Researcher: How does a nanobody grip a site that mixes acidic side chains, hydrophobic patches and exposed backbone? The target is a DUF3343 domain-containing protein from a Tissierellia bacterium.

Target: MKTYIVTFFTISDALIGERAAKEMELDARLIPVPREISTGCGICLKMKTDAPEKFLETLKREDAEAQACLEWEEGME

Starting nanobody: QVQLQESGGGLVQAGGSLRLSCAVSGIPAGTYHVYWYRQAPGKQRELVAIIFPNGATRYADSAKGRFTISRDNTKNTVYLQMDNLKPEDTAVYYCNAPVGLSNYWGQGTQVTVSS

Predicted structure:
Amino acid sequence: MKTYIVTFFTISDALIGERAAKEMELDARLIPVPREISTGCGICLKMKTDAPEKFLETLKREDAEAQACLEWEEGME
Amino acid sequence: QVQLQESGGGLVQAGGSLRLSCAVSGIPAGTYHVYWYRQAPGKQRELVAIIFPNGATRYADSAKGRFTISRDNTKNTVYLQMDNLKPEDTAVYYCNAPVGLSNYWGQGTQVTVSS
């Protein structure tokens, strides 16, 4: 499994993303967006999955859209 | 059209150095992340280093202290300086630029480190 940061254009979409992740039983939580990343809102979803595309499809079905889905490694500095 | 092109790979003895380049076109300089990945034969592709638009960098544990990612915005080119190379660094190295939900990849450059 890999870690991803999903960014959003709006806080509304981020909240939908959190709900979608819970529905899919993903290991995910909302976090403040890391300083290195430019977004439309200041929160993002950090999730661990081997199929990020399935999450993105679910998000679309919920009428929300991710801005980006970025691979993220916990041990990186 | 967005295009990424790696160069600078080759054969080097252990302890040696190489500098890889990733020339980017189709995206304004300084507006995108660049990831370096590598993939050794029979292994999964692994993330090596990241450079962000603001110049911040992050490194995988295997690269810390030995590899340096940098960017020259005047040439719209990202570099990976690899020092103190080891045989386990042998891999095809790829640059990748995620832009929105799109991912753009180069064709890769082979790095081979002999003992």

Modeller: It has to cover the greasy surfaces while finding partners for the polar groups it buries. All structures and outcomes here are computed predictions, not measurements. Numbering is sequential along each chain, and each step mutates the template, the best nanobody so far.

Researcher: The first step is Y35K+F52L+Y59F. In CDR1, Tyr35 hydrogen-bonds to the backbone of target Glu71. In CDR2, Phe52 rests against target Glu36 and Trp72, and Tyr59 pairs backbones with target Glu77. What happens?

Modeller: A large predicted loss, with no reliable binding arrangement. Shedding aromatic surface may be responsible, but the three effects can't be separated.

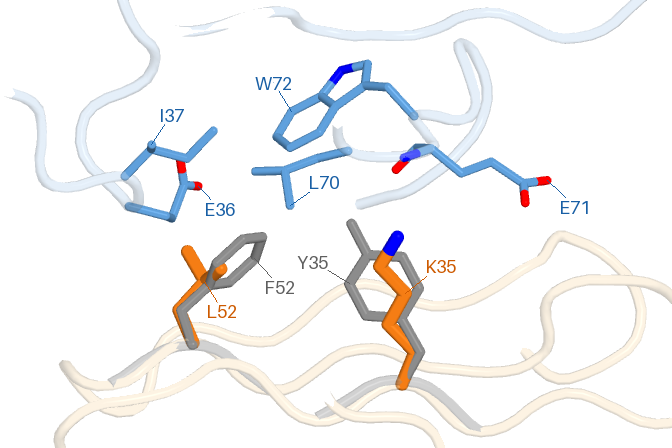
F52L and Y35K overlaid on the template's pose near target Glu36, Glu71 and Trp72, with old side chains gray, new ones orange and target residues blue. Here and below, any dashes link polar atoms that lie close in one sampled model; the text counts only contacts that most of the models share.

Researcher: And Y35M+R58Y+L101P? Besides Tyr35, this changes CDR2's Arg58, which forms a salt bridge with target Glu36 and lies along Trp72, Met76 and Glu77, and CDR3's Leu101, which touches target Leu56 and Ala68.

Modeller: Predicted affinity falls sharply, and the nanobody's placement becomes uncertain. Disturbing all three loops at once probably removes too much support.

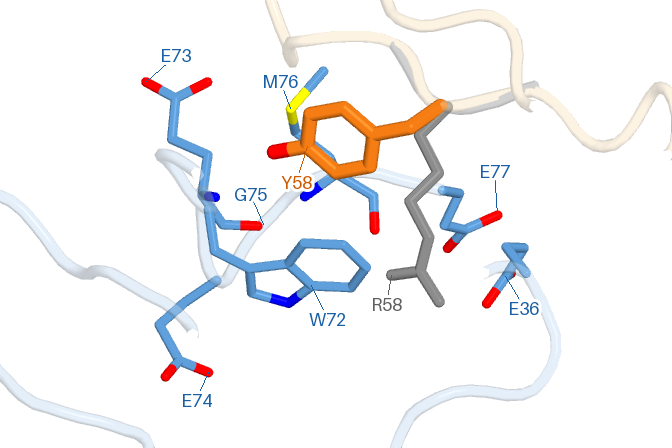
R58Y overlaid on the template's pose near target Glu36, Trp72 and Met76.

Researcher: What about Y35N+F52M+R58F, at positions facing target Glu71, Glu36 and Trp72?

Modeller: It is predicted to destabilize the complex severely, leaving no dependable contacts to read. Phenylalanine can't reproduce arginine's side-chain hydrogen bonding, which may contribute.

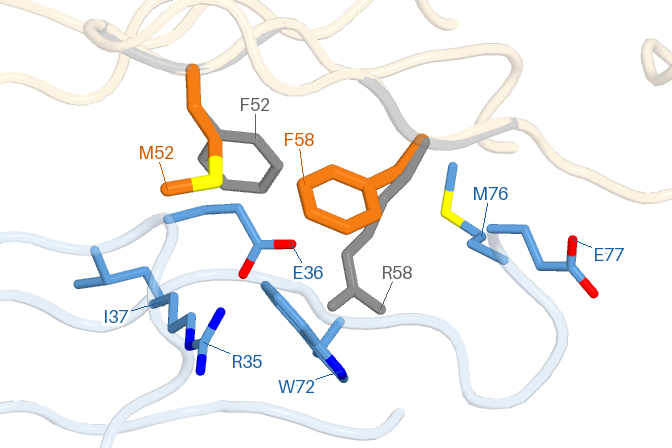
R58F and F52M overlaid on the template's pose beside target Glu36, Ile37 and Trp72.

Researcher: T57L+R58N+Y59F changes consecutive CDR2 residues. Thr57 only grazes target Glu77, which the other two both engage.

Modeller: The predicted effect is strongly negative, with no settled binding mode. Asparagine is plausibly too short to span the surface arginine covers, though its neighbours change too.

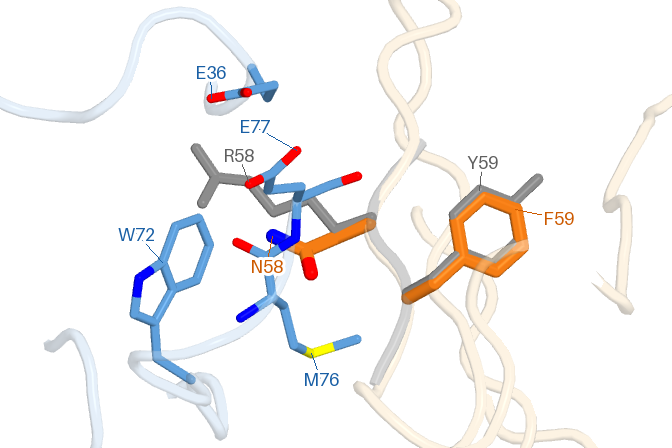
R58N and Y59F overlaid on the template's pose by target Trp72, Met76 and Glu77.

Researcher: Next is P53R+V99D+L101F. Pro53 in CDR2 and Val99 in CDR3 make no lasting contact, while Leu101 meets target Leu56 and Ala68.

Modeller: Another large predicted loss without a trustworthy structure, so the starting design remains the template. Phenylalanine may crowd that patch, or the new charges may upset the loops.

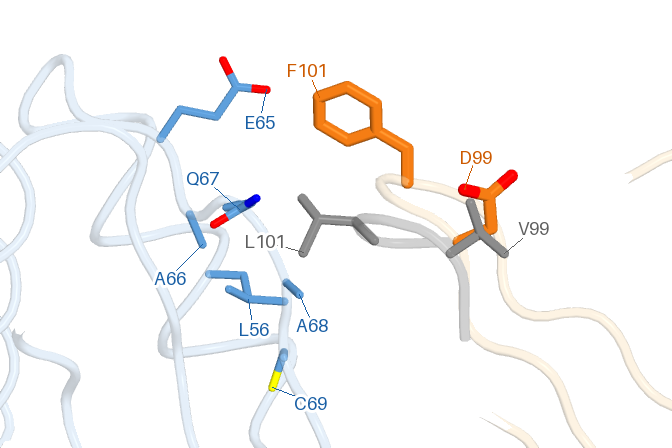
L101F and V99D overlaid on the template's pose near target Leu56 and Ala68.

Researcher: P98L+L101V+N103R stays within CDR3. Pro98 sits on target Leu70, Leu101 on target Leu56 and Ala68, and Asn103 has no regular partner.

Modeller: Predicted affinity rises, and this becomes the template. Leu98 keeps target Leu70, Val101 adds target Ala66, and Arg103 skims the target strand from Cys69 to Glu71. Elsewhere, binder Phe52 gains target Ile37 and Leu70, and binder Asn54 bonds to the backbone of target Glu36. The aliphatic pair may fit the strand better, but no single mutation can take the credit.

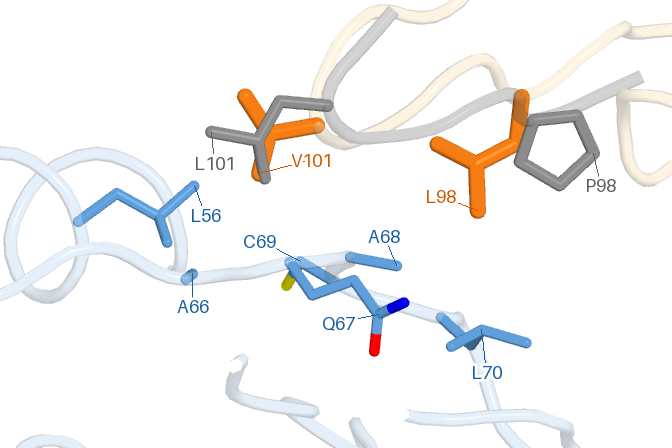
L101V and P98L with target Leu56, Ala66, Ala68 and Leu70.

Researcher: What of F52W alone? Phe52 now touches target Glu36, Ile37, Leu70 and Trp72.

Modeller: It is predicted to be very harmful, and the binding geometry becomes unreliable. A space that suits a phenyl ring is probably too tight for an indole.

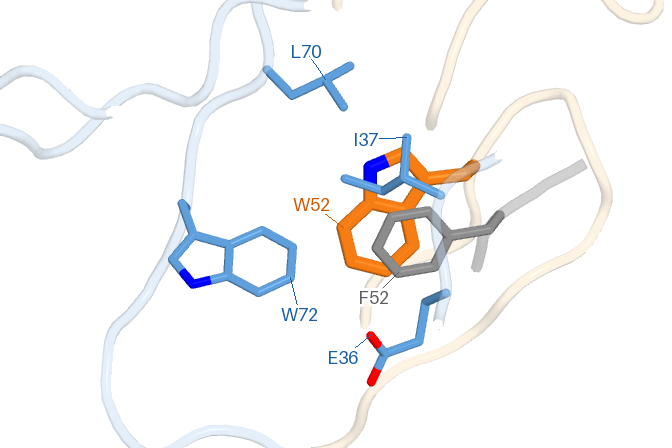
F52W among target Glu36, Ile37, Leu70 and Trp72.

Researcher: And Y59V? In this template, Tyr59 just brushes target Met76.

Modeller: A predicted gain, which is carried forward. Val59 restores the backbone pairing with target Glu77, and binder Arg58 adds a hydrogen bond to the backbone of target Glu73. Valine favors extended backbone, so it may help by aligning the strand.

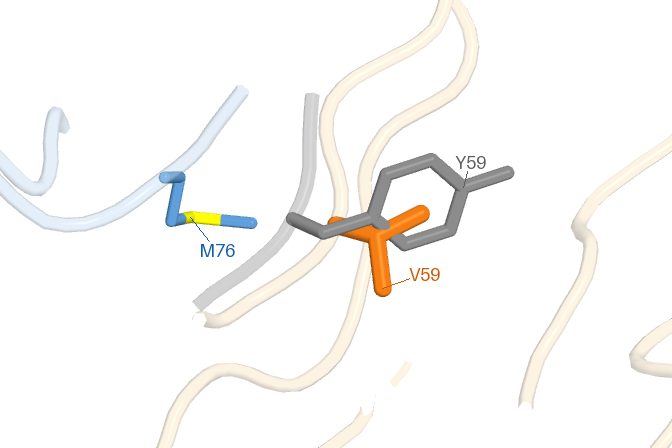
Y59V beside target Met76.

Researcher: P53L replaces a proline that stays clear of the target. Does it matter?

Modeller: It is predicted to be harmless but no better, so the template stands. Leucine finds no steady partner either, suggesting some freedom here.

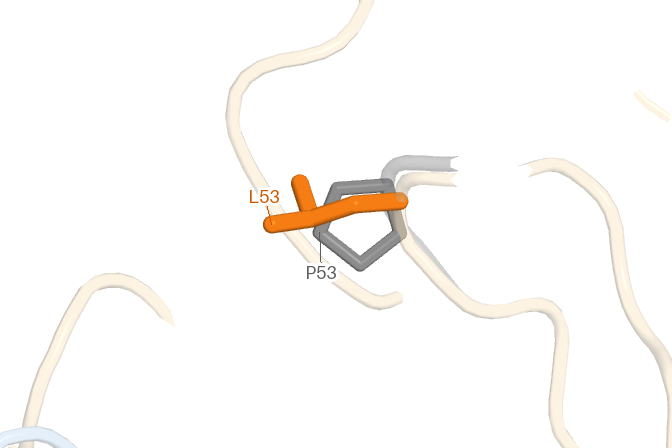
P53L, with no target residue close enough to draw.

Researcher: V99R also changes a residue without a lasting contact.

Modeller: The predicted effect is negative. Arg99 doesn't engage the target either, so the contacts don't explain it.

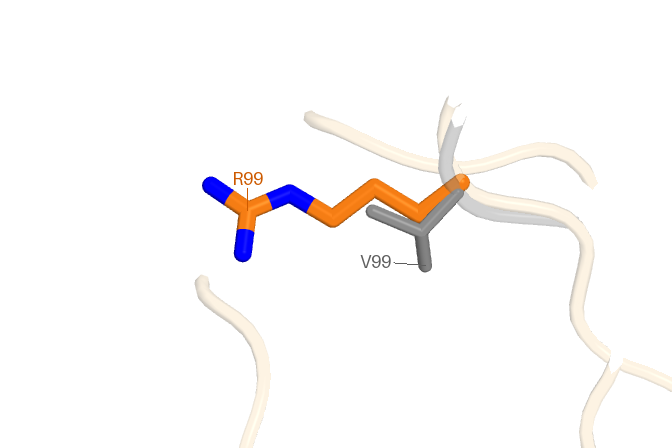
V99R, with no target residue within drawing range.

Researcher: How about G30S+V34M+N54Q? Gly30 and Val34 in CDR1 lie off the interface, and Asn54 bonds to the backbone of target Glu36.

Modeller: Predicted affinity falls steeply. Gln54 only grazes target Arg35, Glu36 and Ser38. Binder Tyr35 and Phe52 lose their packing against target Glu71 and Leu70 respectively, and binder Arg58 loses its bond to target Glu73. Such scattered losses suggest shifted loops, perhaps because position 34 usually points into the nanobody's core.

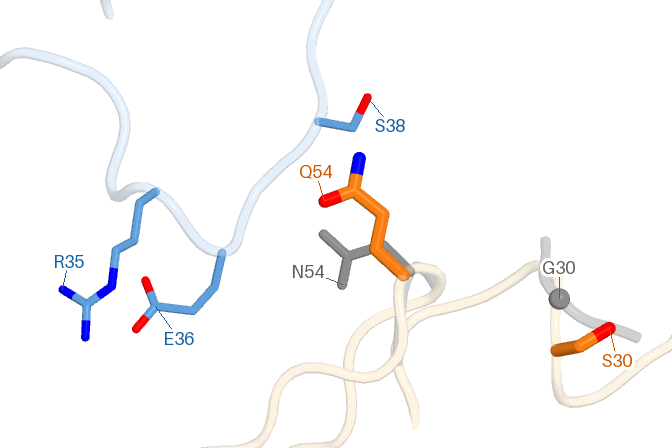
N54Q and G30S with target Arg35, Glu36 and Ser38.

Researcher: Then A56F+V101T+R103N. Ala56 in CDR2 touches target Glu36, Val101 covers target Leu56, Ala66 and Ala68, and Arg103 lightly meets the target strand.

Modeller: That gives a predicted loss. Phe56 adds target Arg35, but Thr101 drops target Ala66 and Asn103 disengages. A hydroxyl on a hydrophobic patch may be costly, as may removing a positive charge near target Glu71.

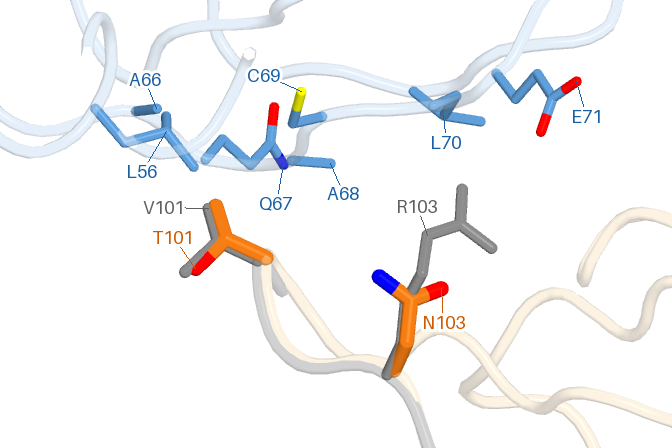
V101T and R103N with target Leu56 and Ala66 through Glu71.

Researcher: What does N54S+R58Y+V59R do? All three hydrogen-bond to target backbone: Asn54 at Glu36, Arg58 at Glu73 and Met76, and Val59 at Glu77.

Modeller: It is predicted to destabilize the complex greatly, with no credible placement. Losing Arg58 is a plausible cause, though it isn't isolated here.

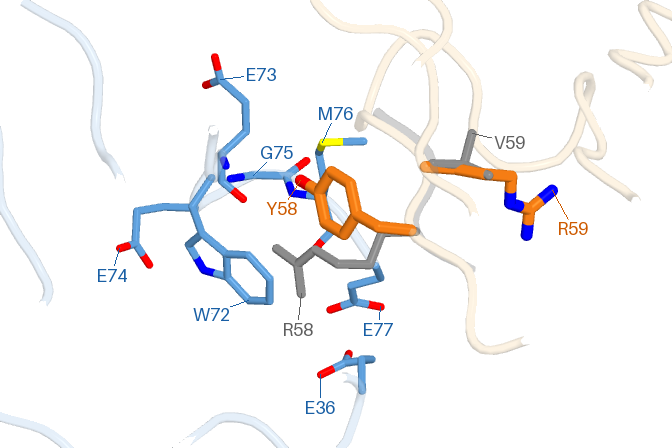
R58Y and V59R overlaid on the template's pose near target Glu36 and Trp72 through Glu77.

Researcher: And I50V+P53L+N54Q, in CDR2? Ile50 leans on target Met76, Pro53 has no partner, and Asn54 holds the backbone of target Glu36.

Modeller: The predicted effect is positive, and all three join the template. Val50 eases away from target Met76, Leu53 stays free, and Gln54 settles against target Ile37. Binder Arg58 loses its salt bridge to target Glu36, so the contacts don't fully explain the gain. P53L is neutral alone and N54Q also appears in a heavy predicted loss, so context probably matters.

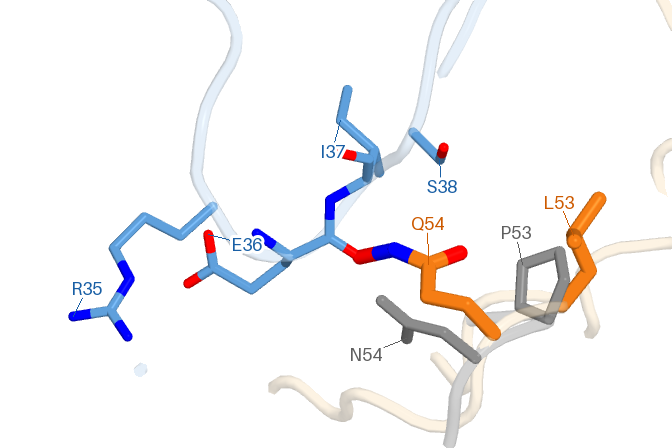
N54Q and P53L near target Arg35, Glu36, Ile37 and Ser38.

Researcher: What about R58L alone? Arg58 still lies along target Trp72, Met76 and Glu77, and bonds to the backbone of target Glu73 and Met76.

Modeller: The predicted loss is large, and no convincing complex emerges. With the salt bridge already gone, arginine's value likely lies in its reach and hydrogen bonding. That also fits the steps containing tyrosine, phenylalanine or asparagine here.

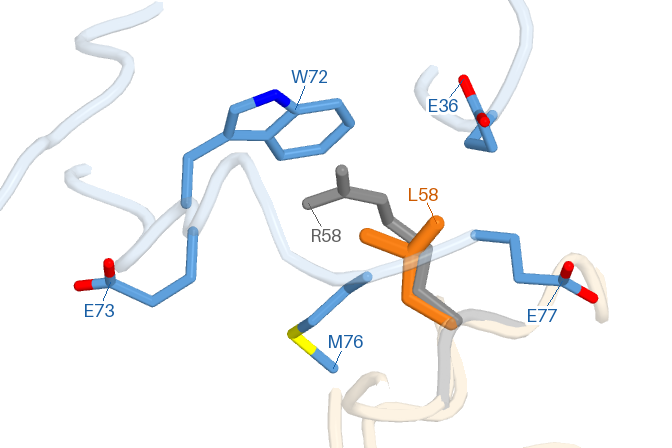
R58L overlaid on the template's pose by target Trp72, Glu73, Met76 and Glu77.

Researcher: L98T changes the CDR3 leucine resting on target Leu70. How does it fare?

Modeller: Predicted affinity falls. Thr98 makes only glancing contact with target Cys69 and Leu70, while binder Arg103 trades a bond to the backbone of target Cys69 for a salt bridge with target Glu71. The charge pair apparently doesn't compensate for the lost packing and hydrogen bond.

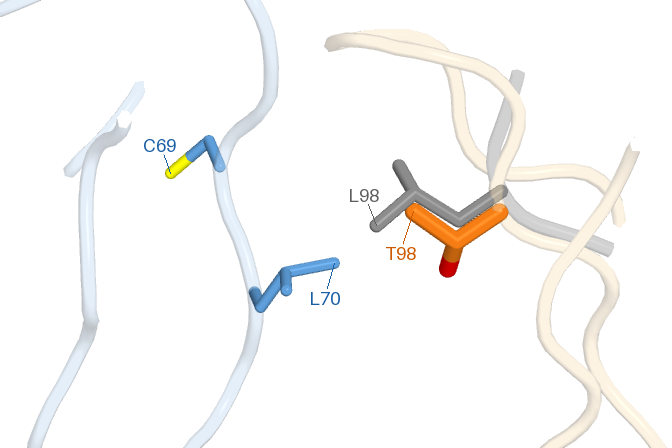
L98T next to target Cys69 and Leu70.

Researcher: And H33N? His33, in CDR1, also lies against target Leu70.

Modeller: It is predicted to be severely harmful. Asn33 hardly reaches that leucine, binder Gln54 leaves target Ile37, and binder Arg103 loses its bond to target Cys69. The ring probably supplies a flat surface that helps seat the whole interface.

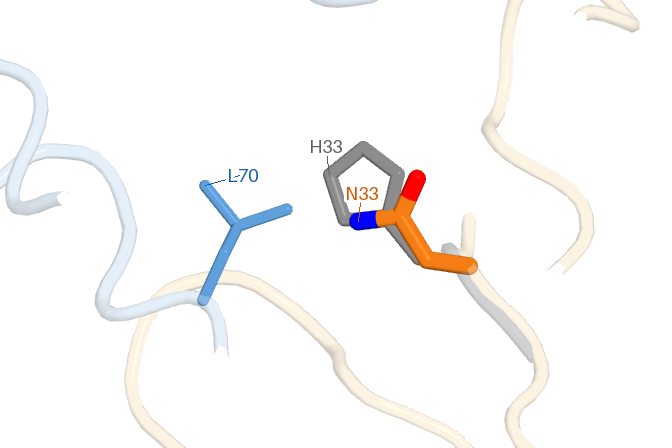
H33N next to target Leu70.

Researcher: Which design comes out best overall?

Modeller: The one carrying I50V+P53L+N54Q+Y59V+P98L+L101V+N103R, a large predicted gain over the start, with a confidently modelled interface.

Final nanobody: QVQLQESGGGLVQAGGSLRLSCAVSGIPAGTYHVYWYRQAPGKQRELVAVIFLQGATRVADSAKGRFTISRDNTKNTVYLQMDNLKPEDTAVYYCNALVGVSRYWGQGTQVTVSS

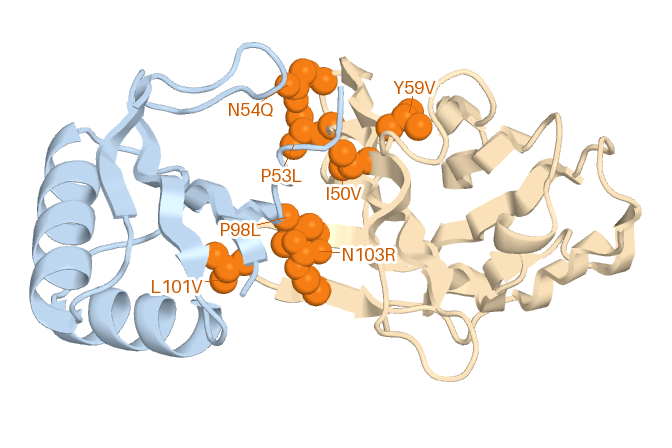
The final complex, with the target pale blue, the binder pale orange and side chains that differ from the start as orange spheres.

Researcher: So what does this target want from a binder?

Modeller: The predictions favor close-fitting packing combined with hydrogen bonds to exposed backbone. Around target Leu70, they favor the binder's His33 ring, a hydrophobic Leu98 and phenylalanine at 52. Along the target's C-terminal loop, they favor the long, hydrogen-bonding Arg58 and a strand-forming Val59. Single mutations support each of these.

The binder's compact Val101 over target Leu56 and Ala68, and its Arg103 at the backbone of target Cys69, have support only from combinations. The same goes for keeping Tyr35, which joins the untested framework Tyr37 in hydrogen-bonding to target Glu71.

The predictions argue against tryptophan at binder position 52, small polar residues at 33 or 98, arginine at 99, and replacing Arg58. Although the site is acidic, they appear to reward shape and backbone bonding more than extra salt bridges.